Reading a helical minibinder against a ribosome hibernation factor

A phenylalanine sits on a strand of the target, just past a histidine and an aspartate, offering a binder both an aromatic ring and backbone groups for hydrogen bonding. The target is ribosome hibernation promoting factor from Bacillota, or possibly one domain of it. Every structure and binding outcome here comes from computed models of the complex, not from measurement.

Target sequence: MRITTWGRNINVTDALRAHVEKKIGKIGKYFEENIEAQVTLSVEKGAHVVEAMLLLNGGMLIRAEEKSPDMYASIDMVVEKLERQIRKYKTRINRKARLVGGIIGEEGKSVEEDEPRIVKTKRFPIKPMLPDEAVLQMNLLQHDFYVFINAETNEANVVYRRKYGNYGLIEPQI

Starting binder, 69 residues: MNKYERLVEQLRRQGREIYKDDPKRMRSFLENVDRVENYYYQNKDSPEGIRIFLQFVALLFLILQMAAQ

The two are predicted to dock like this:
């Protein structure tokens, strides 16, 4: 994940930049490909404002903004908001196979969440991953199972959802 | 159509029949088949790619077998 951090009207210290990179960098776990994030930090009349924009393949944008009296708190809050927006984005993928350019709006501001969109999901390569990563991919796609190559074994595996929030792993027999 | 492409079509045909009354599970299954098909076309020129593809096909047939019970 590539992260660009700007200070609109503040000086971004090394400590603040490192915190943004640590917290926003965790968003990369939701995506198979390396994505780009643009983060803008500002202070407006005592409010510490964080705006984050995720640039996805196919021209899709996910945007969140949070304000608070504390910049570190605003960063933590914007990460939570991005995670909610990612969940909504993944739900729309499951409803539509094609999407031609669009912005997933901020909470309470813009394009309605139920607006029909078509998202093209083909052509993603299957990359080796750990079973825990495959569970995240399964949940992001809202599938009940997910095929992947296990990075530890280099063999085809399946993770699947079990009762009570557990998951199972299926491995090939030779 | 070659033998590998026929396996993918067989998976789709059986998946549509087994999940005909469960659109959510049908979608989940067919999207996993699509990902395996894409893997085949990207890796079909290597013996390791074909081996992994056949493992995916076997696992998908196992999923169908479990769903049919």
């Amino acid at each position: 994940m590539r992260i660009t951090t700007w200070g609109r009207n503040i000086n971004v210290t090394d400590a603040l930049r490192a915190h943004v990179e640590k917290k926003i960098g965790k968003i990369g776990k939701y995506f198979e490909e390396n994505i780009e994030a643009q983060v803008t930090l500002s202070v407006e009349k005592g409010a510490h404002v964080v705006e984050a924009m995720l640039l996805l393949n196919g021209g899709m944008l996910i945007r969140a903004e949070e304000k608070s009296p504390d910049m570190y708190a605003s960063i933590d809050m914007v990460v939570e908001k991005l995670e909610r927006q990612i969940r909504k984005y993944k739900t729309r993928i499951n409803r539509k196979a094609r999407l031609v350019g669009g912005i997933i709006g901020e909470e309470g501001k813009s394009v309605e969440e139920d607006e029909p969109r078509i998202v093209k999901t083909k052509r993603f390569p299957i990359k080796p991953m750990l079973p825990d990563e495959a569970v995240l991919q399964m949940n992001l796609l809202q599938h009940d199972f997910y095929v992947f190559i296990n990075a530890e074994t280099n063999e085809a595996n399946v993770v699947y959802r079990r009762k009570y929030g557990n998951y199972g792993l299926i491995e090939p027999q030779i | 159509m070659n033998k590998y492409e026929r396996l993918v079509e067989q998976l789709r045909r059986q998946g549509r029949e087994i999940y005909k009354d469960d659109p959510k599970r049908m979608r989940s299954f067919l999207e996993n088949v699509d990902r395996v098909e894409n893997y085949y076309y990207q890796n079909k020129d290597s013996p390791e790619g074909i081996r992994i593809f056949l493992q995916f096909v076997a696992l998908l047939f196992l999923i169908l077998q479990m769903a049919a019970q």

That phenylalanine is target F145. The binder meets its strand and the neighbouring ones with helices 2 and 3. Substitutions always belong to the binder, and each design is compared with the parent sequence, the best so far.

We begin with K3P, N38S, E48R and F56L. Binder F56, on helix 3, rests against target I126, V147, F148, I149 and A156; the other positions make little or no contact. What is the predicted effect on binding?

Result: Decline, and a large one. No reliable complex emerges. Leucine may underfill the hydrophobic patch, though proline could also disturb helix 1. The starting binder remains the parent.

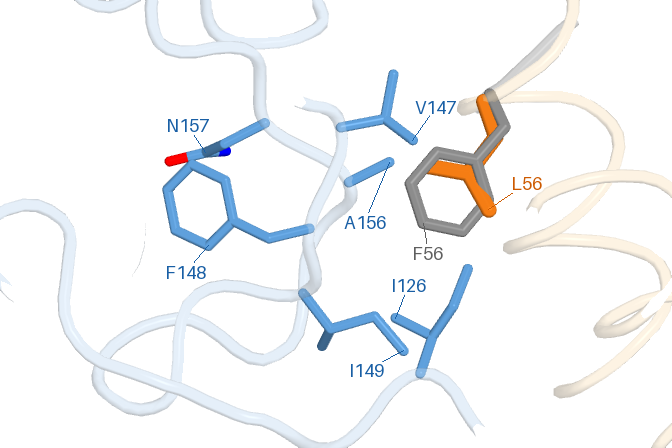
F56L overlaid on the parent's pose near target I126, V147 and I149, with the old side chain gray, the new one orange and target residues blue. Throughout, dashed lines are the polar contacts of just the one model drawn; the description keeps to bonds found in a majority of the models.

Next come R25E, R35I, R51L and L59F. Binder R25 and R51 form salt bridges with target D144 and E155, R35 hydrogen-bonds to target Y146 and V147, and L59 lies along target A156 to V158. Would these substitutions tighten or loosen the modelled grip?

Result: Loosen it greatly, leaving no trustworthy pose. Removing positive partners from acidic target residues is a plausible cause. The parent stays.

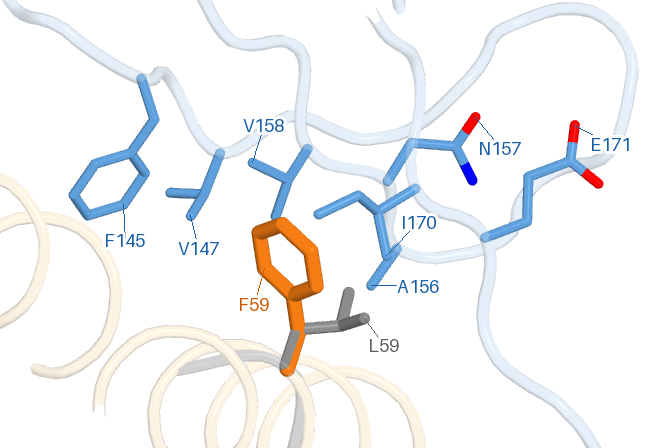
L59F overlaid on the parent's pose beside target A156, N157 and V158.

Consider N32Q, D34S, F56L and Q65E. Binder N32, on helix 2, hydrogen-bonds to the backbone of target F145 and V147, F56 covers the hydrophobic patch, and D34 and Q65 lack steady partners. Would dropping this design mean missing a better binder?

Result: No, predicted binding declines, and the parent stays. The pose shifts, Q32 loses the bond to target F145, and L56 no longer reaches target F148 or I149. A longer amide and a smaller hydrophobe may both fit less well.

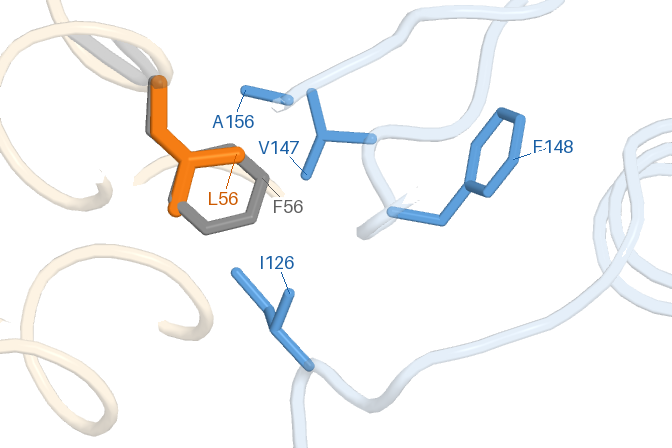
F56L beside target I126, V147, F148 and A156, with the parent overlaid on the new pose.

Now take R35Y and N38Q, both on helix 2. Binder R35 bonds to target Y146 and the V147 backbone, while N38 only grazes target K122 and R123. What verdict describes the predicted consequence?

Result: Decline. Y35 lies against target R123, I126 and V147 but makes none of arginine's hydrogen bonds, and Q38 stays peripheral. Ring contact probably cannot replace those bonds. We keep the parent.

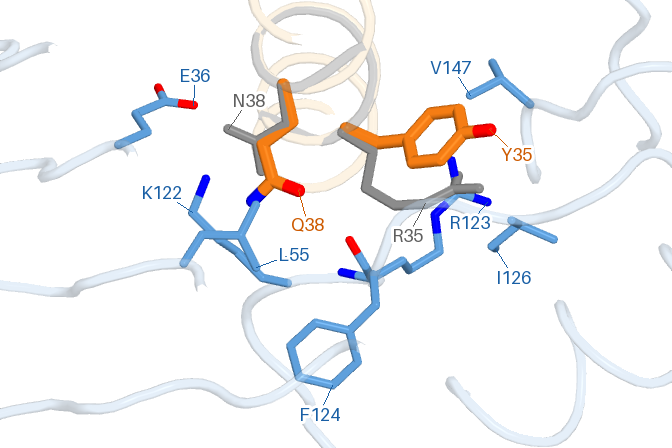
R35Y and N38Q near target K122, R123, I126 and V147, with the parent overlaid on the new pose.

R35F and L59F put rings in place of the arginine at target Y146 and V147 and the leucine along target A156 to V158. Is the modelled grip tighter or looser?

Result: Far looser, with no dependable placement of the binder. Phenylalanine lacks arginine's hydrogen-bond donors and may be too bulky at position 59, but the effects cannot be separated. The parent stands.

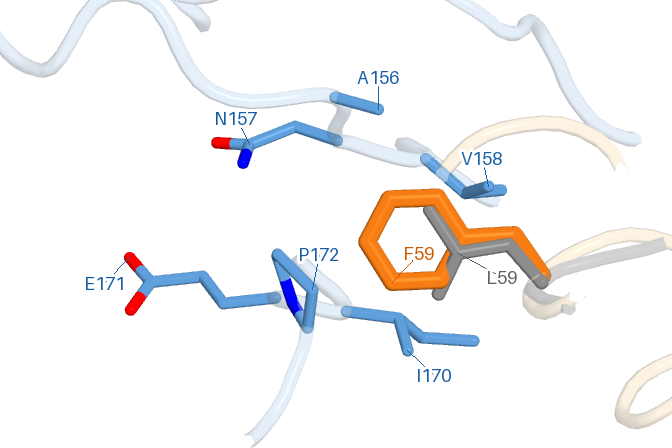
L59F overlaid on the parent's pose near target A156, V158 and I170.

The next design carries R25K, F29I, F56A and L59N. Binder R25 pairs with target D144, F29 leans on target F145, and F56 and L59 meet at target A156. If we skip it, do we miss a better binder?

Result: No, predicted binding falls sharply, and the model finds no convincing arrangement. Shrinking the rings and making position 59 polar probably strips away too much hydrophobic surface. The parent stays.

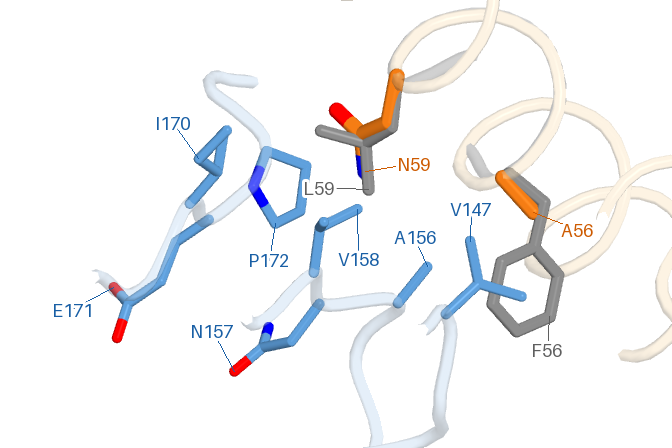
L59N and F56A overlaid on the parent's pose near target V147, A156 and V158.

Try E31Q, N32D, Y39F and L60Y. Binder E31 hydrogen-bonds to target H143, N32 bonds to the strand backbone, Y39 touches target I126 and I149, and L60 touches target F145. How would you sum up the predicted effect?

Result: A steep decline, without a reliable pose. One suspect is aspartate, which resembles asparagine in shape but cannot donate a hydrogen bond to a backbone carbonyl. The parent is unchanged.

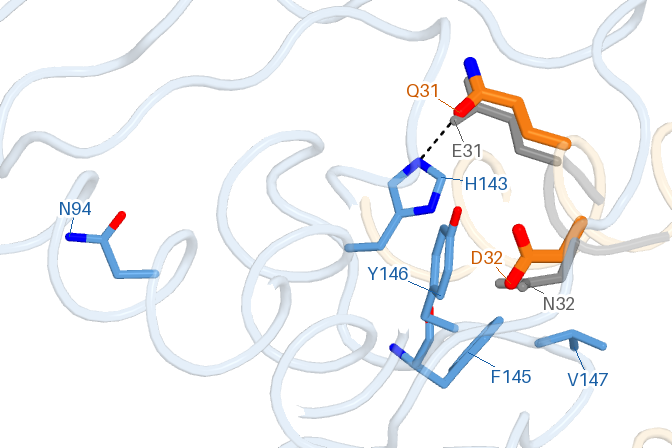
N32D and E31Q near target H143, F145, Y146 and V147.

With K24R, Q42M, F56V and L59A, the changes fall on binder K24, which brushes target Q142, on Q42, which brushes target R123 and P125, and on the hydrophobic pair of helix 3. Does the modelled hold tighten or loosen?

Result: It loosens greatly, and the binder's position becomes uncertain. Valine and alanine are greasy but probably too short to cover the target's strands. We retain the parent.

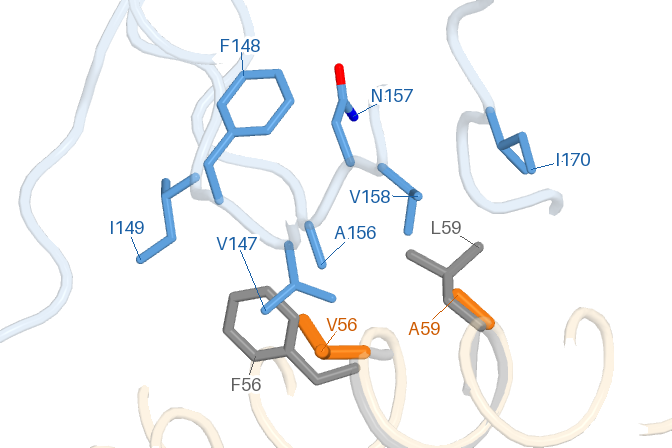
F56V and L59A overlaid on the parent's pose near target V147, I149 and A156.

F29M, N32A, R51K and L60A alter binder F29, N32 and L60, which surround target F145, and R51, which pairs with target E155. Would discarding this design cost us a better binder?

Result: No, it is predicted to bind far worse, with no credible complex. Alanine cannot make asparagine's side-chain bonds, and target F145 probably loses cover. The parent stays.

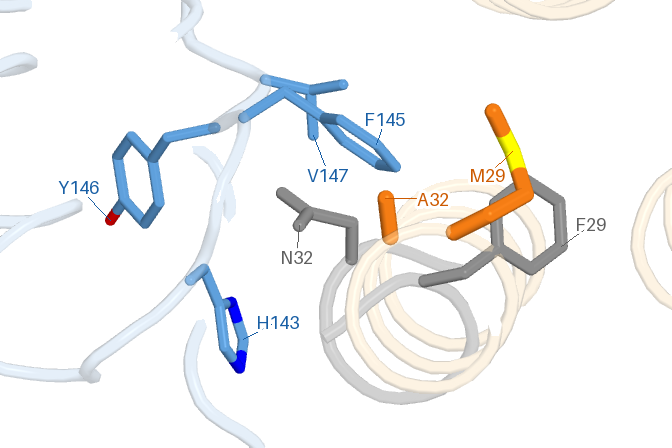
N32A and F29M near target F145, Y146 and V147.

Next are N32R, F56W, L59H and L60M. Binder N32 and L60 contact target F145, while F56 and L59 lie across the adjoining strands. Which word fits the predicted change?

Result: Decline, a severe one. No pose can be trusted. Larger side chains may crowd a surface the originals already fit, so the parent continues.

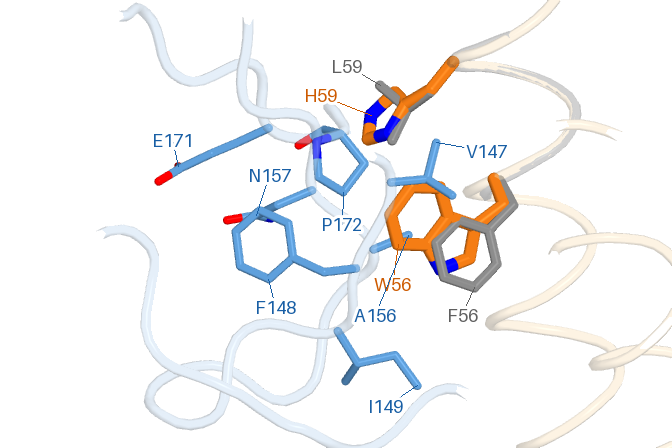
F56W and L59H overlaid on the parent's pose near target V147, I149 and A156.

Consider K24H, R27K, N38S and I52H. Binder K24 and R27 graze target Q142, N38 grazes target K122 and R123, and I52, on helix 3, sits against target I149 and E155. Would the modelled grip tighten or loosen?

Result: Tighten. In a shifted pose, H24 hydrogen-bonds to the backbone of target Q142, and H52 to that of target N154 while still touching I149. K27 and S38 have no steady partners, so the histidines are the likelier contributors. This design becomes the parent.

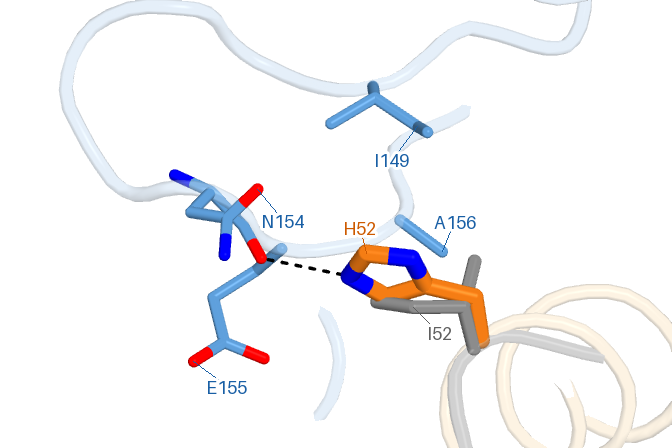
I52H beside target I149, N154 and E155, with the earlier binder overlaid on the new pose.

Now come D34S, D45G, E48Q and H52I. In this parent, binder D34 forms a salt bridge with target R123, E48 and H52 bond to target N154, and D45, in a loop, has no steady partner. Would leaving this design out mean missing a better binder?

Result: No, predicted binding weakens. Isoleucine regains contact with target E155, but the salt bridge and the bonds from positions 48 and 52 disappear, suggesting that these polar links help. The parent stays.

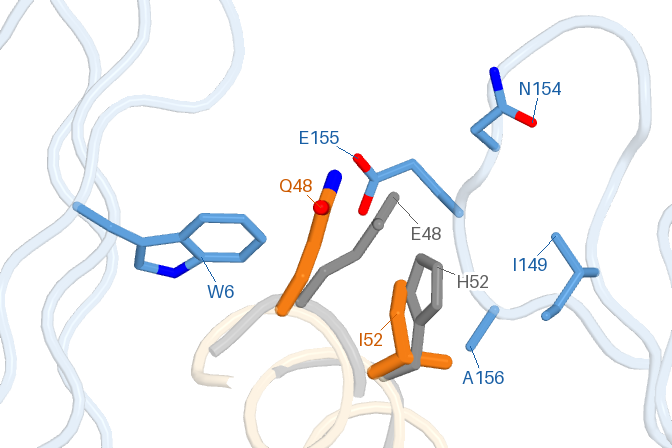
H52I and E48Q near target I149, N154 and E155, with the parent overlaid on the new pose.

Take F29N, Q42N, F56L and L59F. Binder F29 touches target F145, Q42 skims target K122, F56 covers its patch, and L59 now also reaches target I170 to P172. What is predicted?

Result: Decline, by a wide margin. N29 scarcely reaches target F145 and L56 loses target I126, while F59 finds no new partners. Thinner hydrophobic cover is a likely reason. We keep the parent.

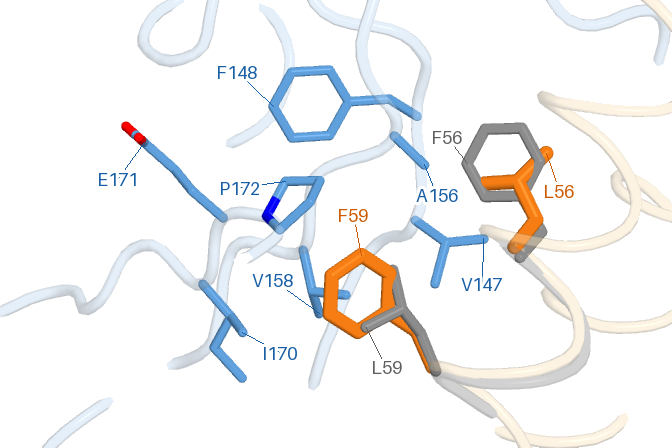
L59F and F56L near target V147, A156 and I170, with the parent overlaid on the new pose.

F29Y, N32E, R35H and F56Y change binder F29, N32, R35 and F56, which together line target F145 to I149; R35 now also bonds to the target F124 backbone. Tighter or looser in the model?

Result: Much looser, with no reliable pose. Glutamate and histidine probably cannot reproduce the backbone bonds, and the added hydroxyls may be awkward to bury. The parent stands.

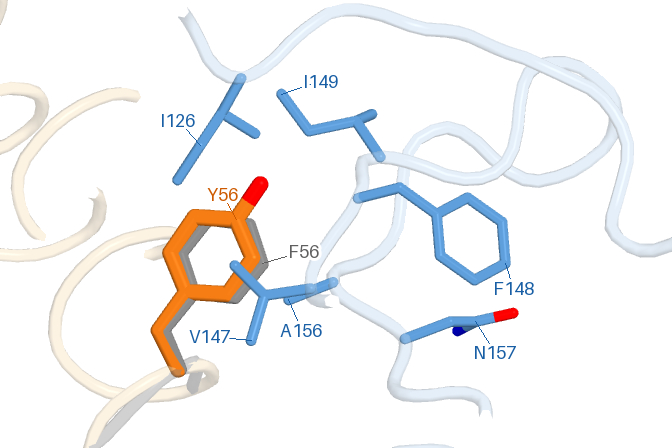
F56Y overlaid on the parent's pose near target I126, V147 and I149.

Next we have F29L, Y39D, Q42N and L59Q. Binder F29 contacts target F145, Y39 contacts target I126 and I149, Q42 skims target K122, and L59 spans target A156 to V158 and I170 to P172. Could we pass over this design without missing a better binder?

Result: Yes, predicted binding drops heavily. L29 still touches target F145 and Q59 gains a bond to the target A156 backbone, but D39 loses target I149, and Q59 loses target E171 and P172. Polar groups seem ill suited to these greasy surfaces. The parent stays.

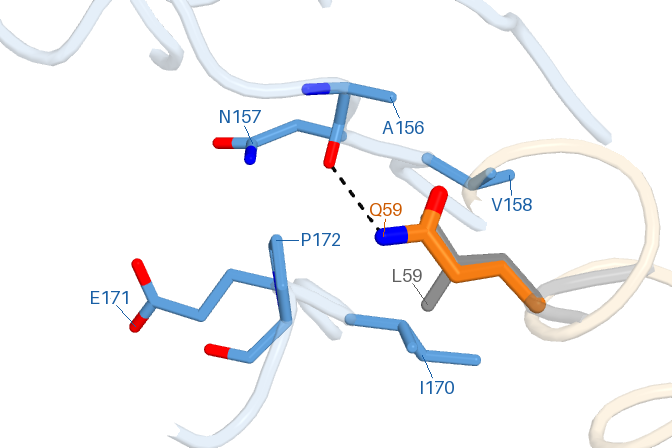
L59Q near target A156, V158 and I170, with the parent overlaid on the new pose.

Consider Y19F and E31F. Binder Y19, on helix 1, rests on target F145, and E31, on helix 2, hydrogen-bonds to target H143. What verdict captures the predicted consequence?

Result: Improvement. F19 keeps its contact, while F31 gives up the hydrogen bond and nestles among target F124, L141, H143 and Y146. A ring probably suits this largely hydrophobic niche better than a carboxylate, though neither substitution is tested alone. Both enter the parent.

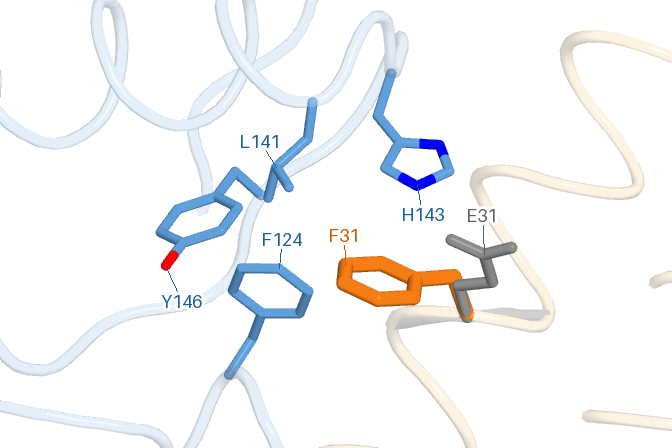
E31F among target F124, L141, H143 and Y146, with the earlier binder overlaid on the new pose.

Now try H24K and R35M. Binder H24 bonds to target Q142 and D144, and R35 to target Y146 and the backbone of target F124, P125 and V147. Would the modelled grip tighten or loosen?

Result: Loosen. M35 keeps hydrophobic contact but makes no hydrogen bonds, a likely cost. K24 forms a salt bridge with target D144, yet sits near the like-charged target R161. The parent is unchanged.

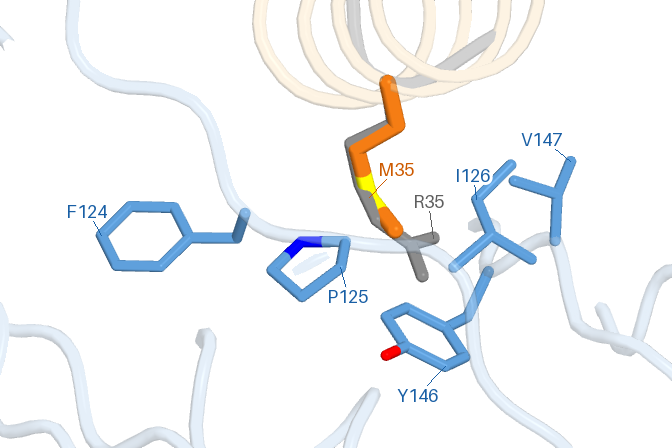
R35M near target F124, P125, Y146 and V147, with the parent overlaid on the new pose.

Take R25K, I50M, A58S and L62Q. Binder R25 now lies against target F145; on helix 3, I50 and A58 lack steady partners and L62 grazes target I170. Would dropping this design mean missing a better binder?

Result: Yes, it is predicted to bind better and becomes the parent. The pose shifts, K25 lies against target D144, and S58 bonds to the target G59 backbone and touches target L61. M50 and Q62 make only glancing contact. The wider footprint may explain the gain, but no single substitution can be credited.

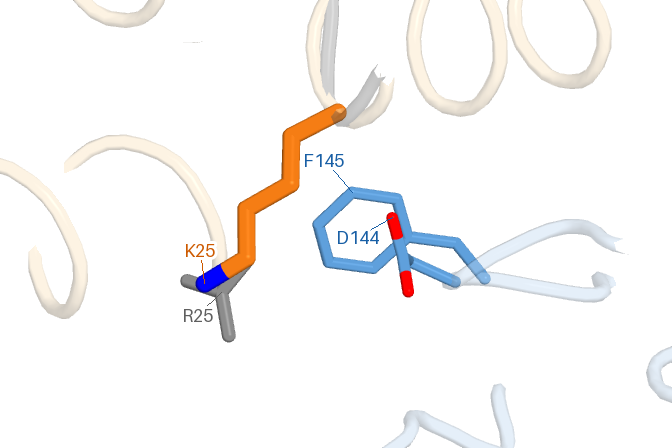
R25K beside target D144 and F145, with the earlier binder overlaid on the new pose.

That design is the best overall, predicted to bind far better than the start, with a confidently modelled interface. It carries Y19F, K24H, R25K, R27K, E31F, N38S, I50M, I52H, A58S and L62Q.

Final binder: MNKYERLVEQLRRQGREIFKDDPHKMKSFLFNVDRVESYYYQNKDSPEGMRHFLQFVSLLFQILQMAAQ

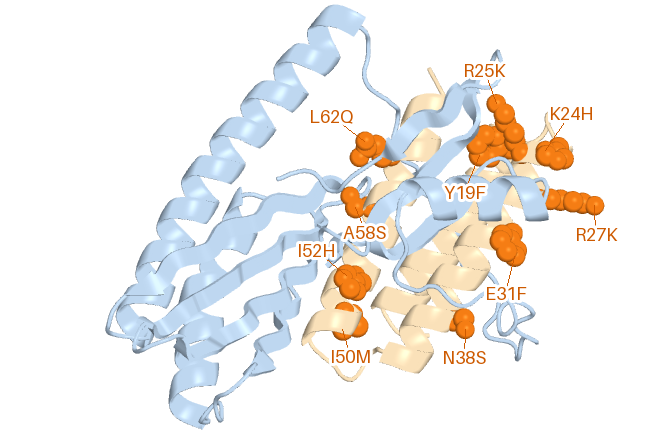
The whole final complex, with the target pale blue, the binder pale orange and side chains that differ from the start as orange spheres.

What does this target want? Since substitutions always come in groups, the preferences are inferences. The predictions favor hydrophobic cover: binder F19 and F29 on target F145, F31 among target F124, L141 and Y146, Y39 and F56 over target I126 and I149, and L59 along target A156 to V158. They also favor hydrogen bonds to the target's backbone, centrally from binder N32 and R35, and at the margins from H24, H52 and S58. Binder R51 keeps a positive charge beside target E155.

The predictions argue against replacing binder N32 or R35, resizing F56 or L59, and putting small polar side chains at positions 29 or 39. They favor keeping that core intact and adding contacts around its edge.